Q: The target is a DUF11 domain-containing protein: MTVEIEDAGGEVTLDCQPTRDGDELVFAYTLTNTGGGDIYVLDALPEMDPETGQARVNLDSAVITRGEDDFAHILRGIAPLPKDRTVSVRIIPLATKLPAGATLERRLTVDIPLHETGPYHPDLPIGKYRQRDIRGVILTAQYLAASAEGFGATPVDFAPGLFRVFARNTVGEAASVSCRFSTRGLSILVRTDDFPRP

The starting nanobody, numbered sequentially, is: QVQLVESGGGSVQAGGSLRLSCAASGSTISNYLMGWYRQAPGKQRELVAAILDEDITIYADFVKGRFTISRDNAKNTVYLQMNSLKPEDTAVYYCKAIKLGGYSSSDSYKYWGQGTQVTVSS

Predicted structure:
């Protein structure tokens, strides 16, 4: 088992200690803002309560996809657009403010076996999944710097401490830090069809 | 709002067999990944087997063909047939239902049973 940190040259550093804890993968990680201004961590993912059908915000979950490198990608950030459908509005997670010099501690658990998730295709018939072996997982945390062109942040009344954030090019301005955890004996249930038929 | 109740646990001598059942209520399991997990005292809970449909099953390496997971959607029930049992198989066995998909990897899409004890004596 190996752990590698990948930094895209931004002003946020990642300390990540992934472990395999029986039926879960556990990511204990710390983000540190080493820059001179505020950054906004895009880690408040949208969710649908299966019992009530109402939207809610969850700080303890991630979007999971299978990558082309036989790694599962675990994303706390802006989910990629589906290739096979038009989306009028891209879904941007709510953000946690991280002032210059501050740290943010997070813990994320992911169940074994893994399965793909995402906000654009929340429901897919069970027969559209297939099993794949993977070499490990990559945890990615995304953030938006307050210095981004056209940046704005608005507090969210129903979720105190969280912000709606945007920039002129929010997707293009979002930066990432990643933790690569190489481990054997993992599998993921992969979606075989990006479009469920009506 | 899926409720899971396990049964079929008990004591057996090494080399014996047991069949565990997991009866679901509150929703049909036909759209869920169903799994069996086990936890021995002082050890981490671990995946034993999971089933998506009759063509897609996942088994832990320690199973080595000794266990078979199956599902009966008409009875809303999942089974674990355990053969050639070893003392190392002694654990509480849990049934789990996971609704695949969803917005994210949230616990609100997972349901656990309360477990059934399996004891294998030498």
């Amino acid at each position: 088992m190996t752990v590698e940190i990948e930094d895209a040259g931004g002003e946020v550093t990642l300390d990540c200690q992934p472990t395999r804890d029986g039926d879960e993968l556990v990511f204990a990680y710390t983000l540190t803002n080493t820059g001179g201004g505020d950054i906004y961590v895009l880690d408040a993912l949208p969710e649908m309560d299966p019992e009530t059908g109402q939207a809610r915000v969850n700080l303890d979950s991630a979007v999971i996809t299978r990558g082309e490198d036989d790694f599962a990608h675990i994303l706390r950030g802006i989910a990629p657009l589906p290739k096979d459908r038009t989306v009028s509005v891209r879904i941007i997670p709510l953000a946690t403010k991280l002032p210059a010099g501050a740290t943010l501690e997070r813990r994320l658990t992911v169940d074994i076996p893994l399965h793909e998730t995402g906000p654009y295709h929340p429901d897919l018939p069970i027969g559209k999944y297939r099993q794949r072996d993977i070499r490990g997982v990559i945890l990615t945390a995304q953030y938006l710097a307050a210095s981004a062109e056209g940046f704005g942040a608005t507090p969210v009344d129903f979720a105190p401490g969280l912000f709606r954030v945007f920039a002129r090019n929010t997707v293009g301005e979002a930066a990432s830090v990643s933790c690569r955890f190489s481990t054997r004996g993992l599998s993921i249930l992969v979606r075989t069809d990006d479009f469920p038929r009506p | 709002q899926v409720q899971l109740v396990e049964s079929g646990g008990g004591s057996v001598q090494a080399g014996g067999s047991l069949r565990l059942s997991c009866a679901a209520s509150g929703s049909t399991i036909s759209n869920y990944l169903m799994g069996w997990y086990r936890q021995a005292p002082g050890k981490q809970r671990e995946l034993v087997a999971a089933i998506l449909d009759e063509d897609i099953t996942i088994y832990a390496d320690f199973v080595k063909g000794r266990f078979t997971i199956s599902r009966d959607n008409a009875k809303n029930t999942v089974y674990l047939q355990m053969n050639s049992l070893k003392p190392e198989d002694t654990a509480v066995y849990y049934c789990k239902a996971i609704k695949l998909g969803g917005y994210s990897s949230s616990d609100s899409y997972k349901y656990w049973g309360q477990g059934t004890q399996v004891t294998v004596s030498s």

A: All structures and binding changes here are computed predictions, not measurements.

Q: What happens with threonine in place of Leu100 and histidine in place of Tyr103, in the binder's CDR3 loop?

A: The variant ranks far lower. Leu100 lies against the target's His115, Tyr129 and Leu189, and Tyr103 against its Pro46 and Pro119. The smaller, polar replacements may sacrifice that packing, but no reliable pose emerges.

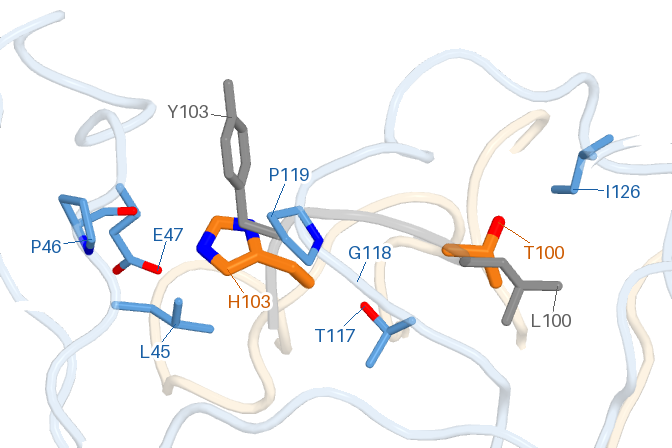
Thr100 and His103 near target Pro46, Pro119 and Ile126, with old side chains gray, new ones orange and target residues blue. These views use one predicted model apiece and draw its polar contacts as dashes; the text follows the consensus of the predictions, so the two can differ.

Q: And threonine in place of Ile56, in CDR2, with tryptophan in place of Leu100?

A: This ranks lower. Thr56 loses packing against target Arg130. Trp100 reaches additional residues, but the binder shifts, perhaps to fit the ring, losing framework hydrogen bonds to target Asp21, Gly22 and Asp23.

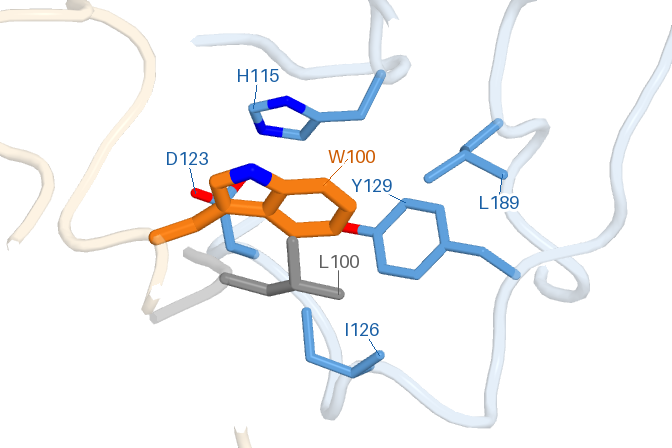
Tryptophan in place of Leu100 near target His115 and Tyr129, with the old binder overlaid on the new pose.

Q: Asparagine in place of Ser105, in CDR3?

A: Predicted binding is essentially unchanged, so the start remains the reference. Hydrogen bonds to the target backbone move from Ala62 to Asp60 and Thr109, apparently an even trade.

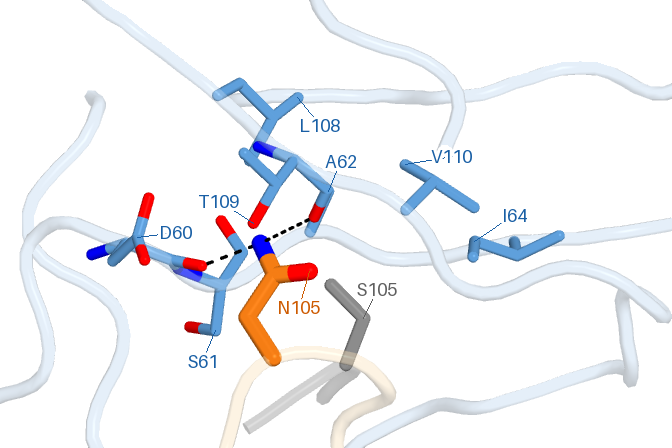
Asparagine in place of Ser105, with target Asp60, Ala62 and Thr109.

Q: Glycine in place of Lys110, late in CDR3?

A: That is predicted to diminish binding sharply. Lysine packs against target Asp111 and forms a salt bridge with it. Glycine does neither, which probably explains the drop.

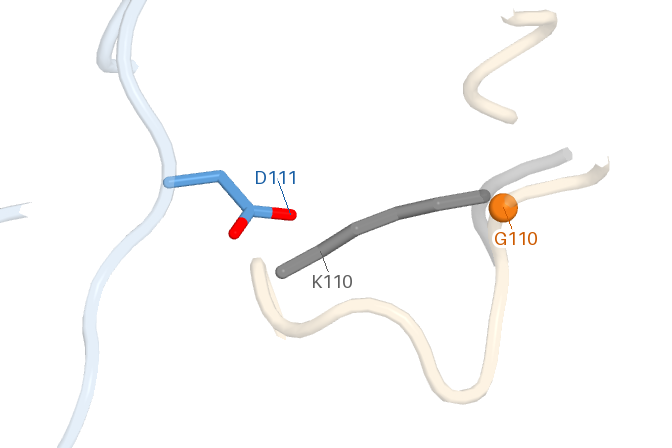
Glycine in place of Lys110, beside target Asp111.

Q: What about tyrosine in place of Leu33, in CDR1?

A: It ranks far lower. Tyrosine keeps target Leu189 and adds Pro113, but binder Leu47 loses that proline, and binder Tyr37 and Gln44 lose hydrogen bonds. The larger ring may unsettle the framework's fit.

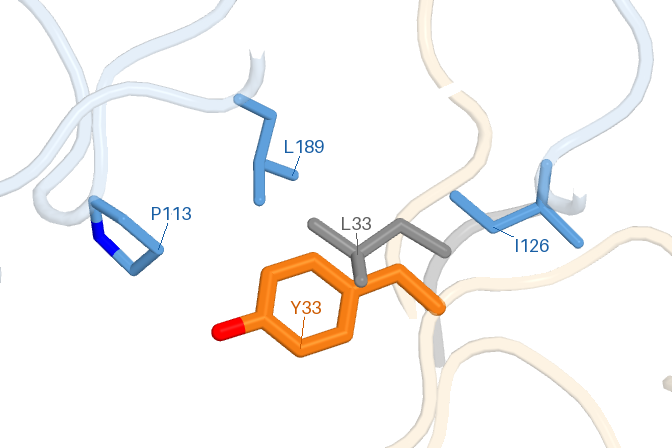
Tyrosine in place of Leu33, with target Pro113 and Leu189.

Q: Histidine in place of Leu100?

A: Predicted binding falls steeply. There is no dependable pose to inspect, but a polar ring plausibly suits the patch around target Tyr129 and Leu189 less than leucine does.

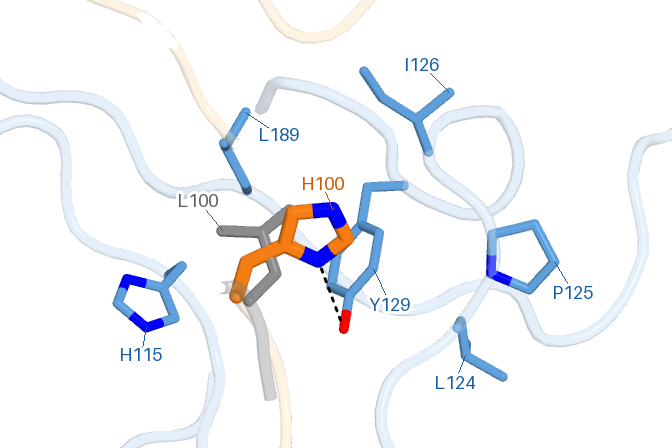
Histidine in place of Leu100, with target His115, Tyr129 and Leu189.

Q: Tyrosine in place of Gly102, in CDR3?

A: This is predicted to boost binding and becomes the reference. Tyrosine rests against target Pro122, while the backbone bond to target Gly118 passes from position 102 to binder Gly101, which also bonds to target His115. Aromatic rings pack well on proline, a likely contributor.

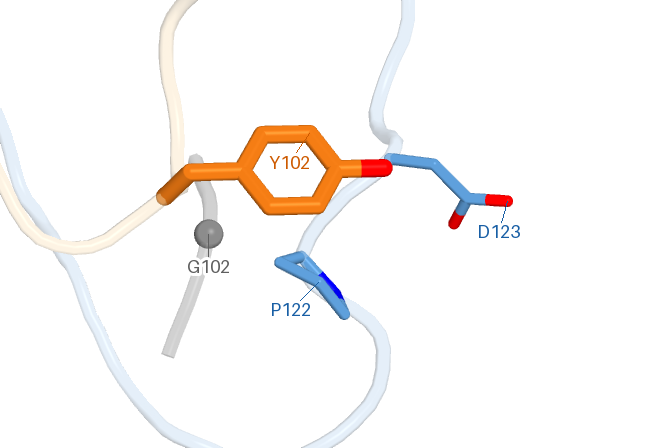
Tyrosine in place of Gly102, with target Pro122 and Asp123.

Q: Serine in place of Tyr102, with tryptophan in place of Ser108?

A: The pair ranks lower than the new reference. Trp108 spreads beyond target Pro50 to Glu47, Met48, Asp49 and Arg56, but Ser102 gives up target Pro122, and binder Gly101 loses backbone bonds. The added surface apparently cannot compensate.

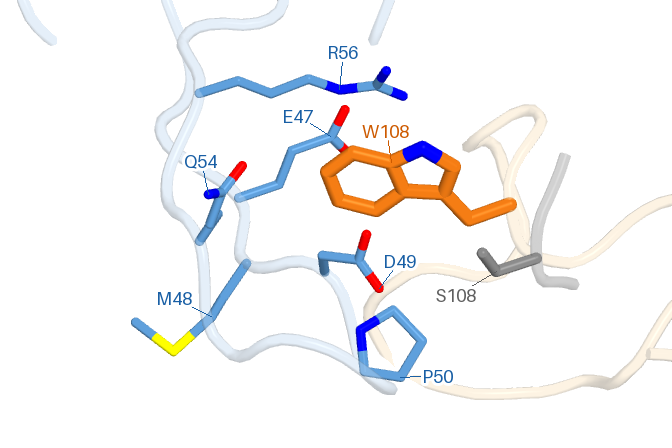
Tryptophan in place of Ser108, with target Met48, Pro50 and Arg56.

Q: Arginine in place of Lys99 and glycine in place of Ser105?

A: Together they diminish predicted binding. Arg99 gains a salt bridge to target Asp123, while Gly105 loses serine's hydrogen bond to target Ser61. Glycine may also loosen CDR3, though neither mutation is isolated.

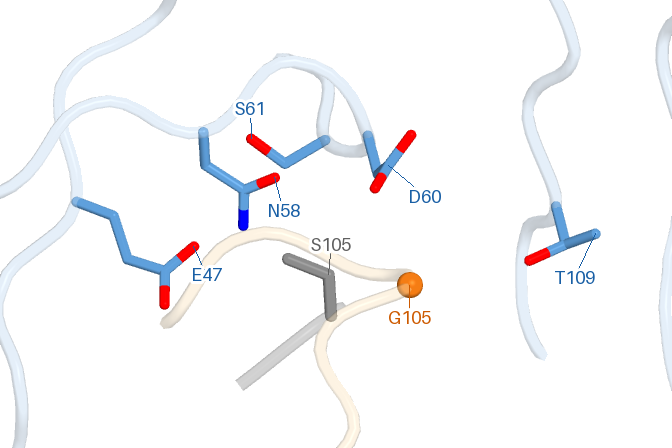
Glycine in place of Ser105, with target Asp60, Ser61 and Thr109.

Q: Valine in place of Ser104?

A: It ranks lower. Serine only grazes target Asp111, whereas valine packs against target His115. Binder Gly101 loses its bond to that histidine, and binder Leu52 and Leu100 leave target Leu189, suggesting that the new contact displaces existing ones.

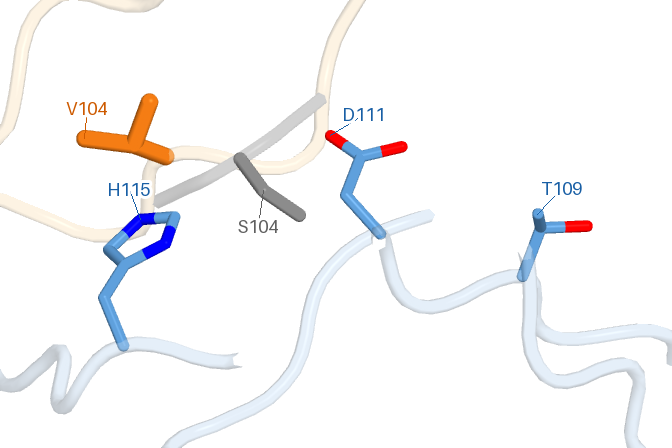
Valine in place of Ser104, with target Asp111 and His115.

Q: How about glutamate in place of Gly101 and tryptophan in place of Tyr103?

A: Binding is predicted to diminish. Trp103 covers more surface, but Glu101 loses glycine's backbone bonds to target His115, Gly118 and Tyr129. It also brings negative charge near target Asp123, which may be unfavorable.

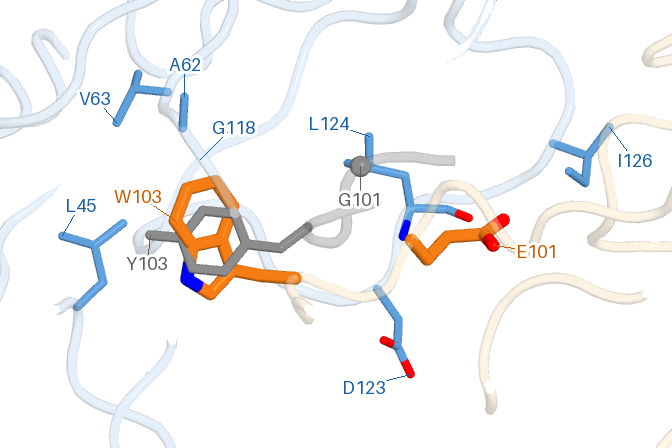
The Glu101 and Trp103 mutations, with target Leu45, Gly118 and Asp123.

Q: Tryptophan in place of Leu100, plus serine in place of Gly101?

A: This variant ranks far lower. It cannot be placed confidently, so the cause is uncertain. Enlarging both neighbors could disrupt leucine's packing and glycine's backbone bonds.

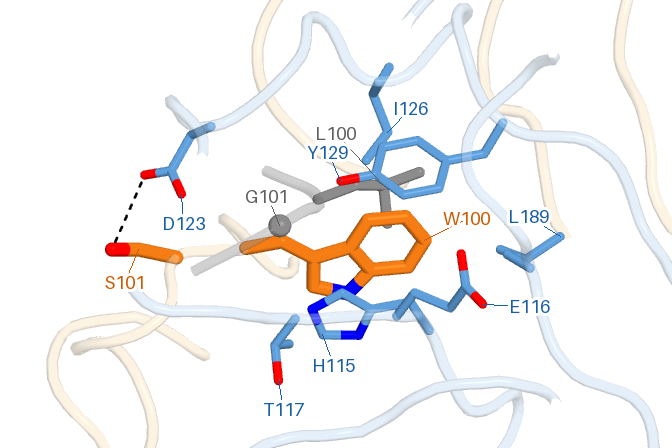
The Trp100 and Ser101 mutations, with target His115, Ile126 and Tyr129.

Q: Glutamine in place of Tyr109, in CDR3?

A: That ranks lower. Neither residue touches the target consistently. Binder Leu100, Gly101 and Ser108 lose contacts, so the effect may be indirect, through loop shape.

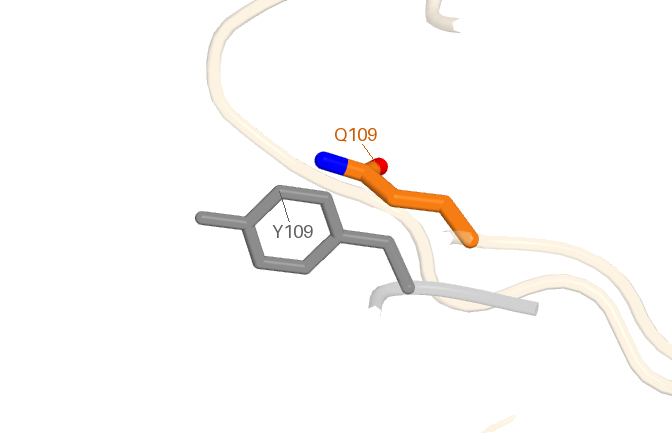
Glutamine in place of Tyr109, with no target residue near enough to draw.

Q: Glycine in place of Tyr102 and aspartate in place of Tyr103?

A: Predicted binding drops sharply. Gly102 gives up target Pro122. Asp103 replaces a ring lying against target Leu45, Ser61, Ala62 and Gly118 with a negative charge near target Glu47, probably adding repulsion to lost packing.

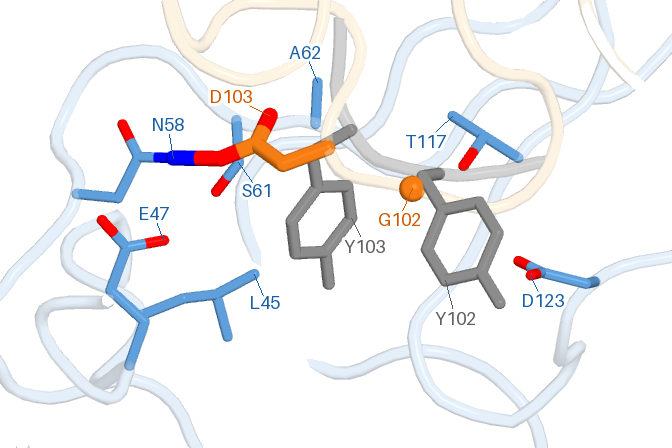
The Gly102 and Asp103 mutations, with target Leu45, Glu47 and Thr117.

Q: Phenylalanine in place of Leu52, in CDR2, with methionine in place of Tyr102?

A: The combination ranks lower. Phe52 keeps target Tyr129 and Leu189 but loses Ile126, and flexible Met102 does not reproduce the packing on target Pro122. Either loss could matter.

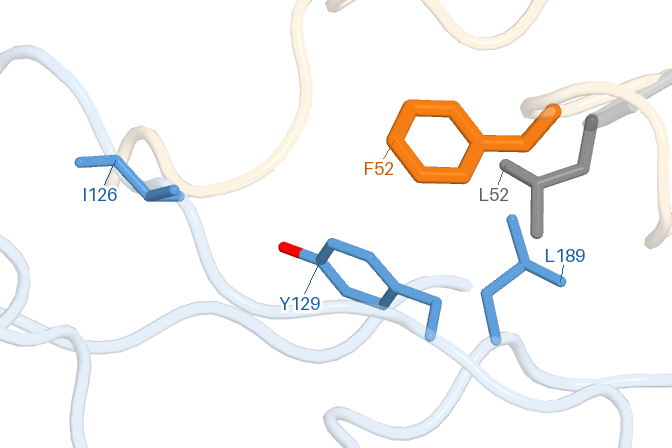
Phenylalanine in place of Leu52, with target Ile126, Tyr129 and Leu189.

Q: Histidine in place of Asn31, in CDR1, and asparagine in place of Gly101?

A: These are predicted to diminish binding greatly. Position 31 only brushes target Ile126 either way. Asn101 keeps the backbone bond to target His115 but loses those to Gly118 and Tyr129, and the binder shifts, making this mutation the likelier cause.

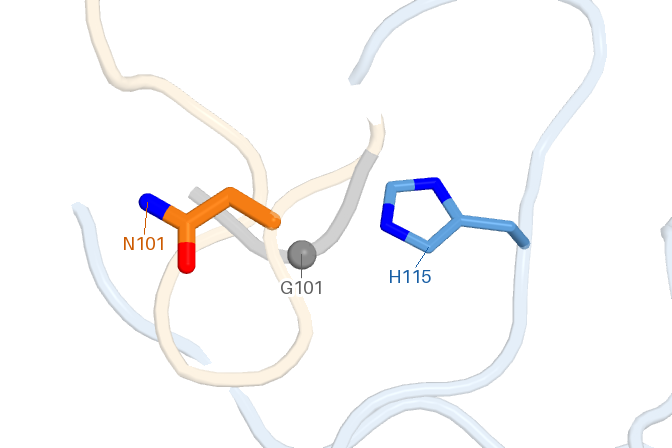
Asparagine in place of Gly101 beside target His115, with the old binder overlaid on the new pose.

Q: Threonine in place of Ile56, with glutamine in place of Tyr109?

A: This ranks higher and becomes the reference. Thr56 gives up packing on target Arg130, and Gln109 has no lasting contact. Elsewhere, binder Ile58 gains target Ser187, binder Tyr102 bonds to target Gly118, and binder Lys96 switches its salt bridge from target Asp111 to Asp23. Gln109 alone ranks lower and Thr56 is never isolated, so the gain has no clear local explanation.

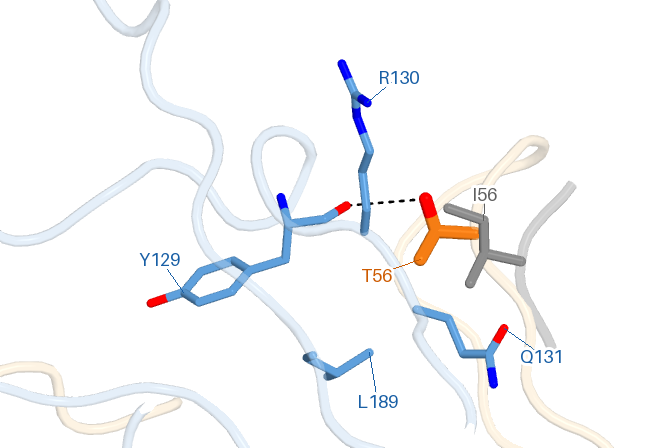
Threonine in place of Ile56, with target Tyr129, Arg130 and Gln131.

Q: Which design ranks highest overall?

A: The one carrying Thr56, Tyr102 and Gln109, which ranks far above the start and has a confidently predicted interface: QVQLVESGGGSVQAGGSLRLSCAASGSTISNYLMGWYRQAPGKQRELVAAILDEDTTIYADFVKGRFTISRDNAKNTVYLQMNSLKPEDTAVYYCKAIKLGYYSSSDSQKYWGQGTQVTVSS

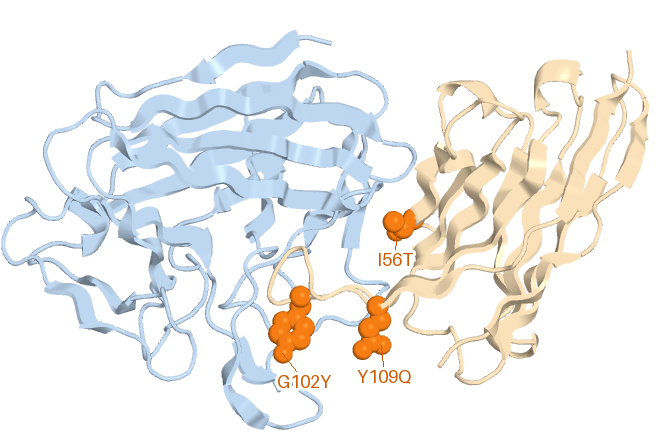
The final complex, with the target pale blue, the binder pale orange and mutated side chains as orange spheres.

Q: What does this target want from a binder?

A: The predictions favor a CDR3 with leucine at 100 against target His115, Ile126 and Tyr129, glycine at 101 for close backbone bonding, and tyrosines at 102 and 103 against target Pro122 and the Leu45 region. They favor lysine at 110, paired with target Asp111. Binder Leu33, Leu52 and Ile58 supply aliphatic packing around target Leu189, while binder Tyr37, Gln44 and Lys96 engage the target's acidic stretch from Asp21 to Asp23.

They disfavor polar or bulky replacements at binder position 100, side chains at 101, tyrosine at 33 and, probably, negative charge at 103. Added contacts tend not to help when existing hydrogen bonds are lost along the way.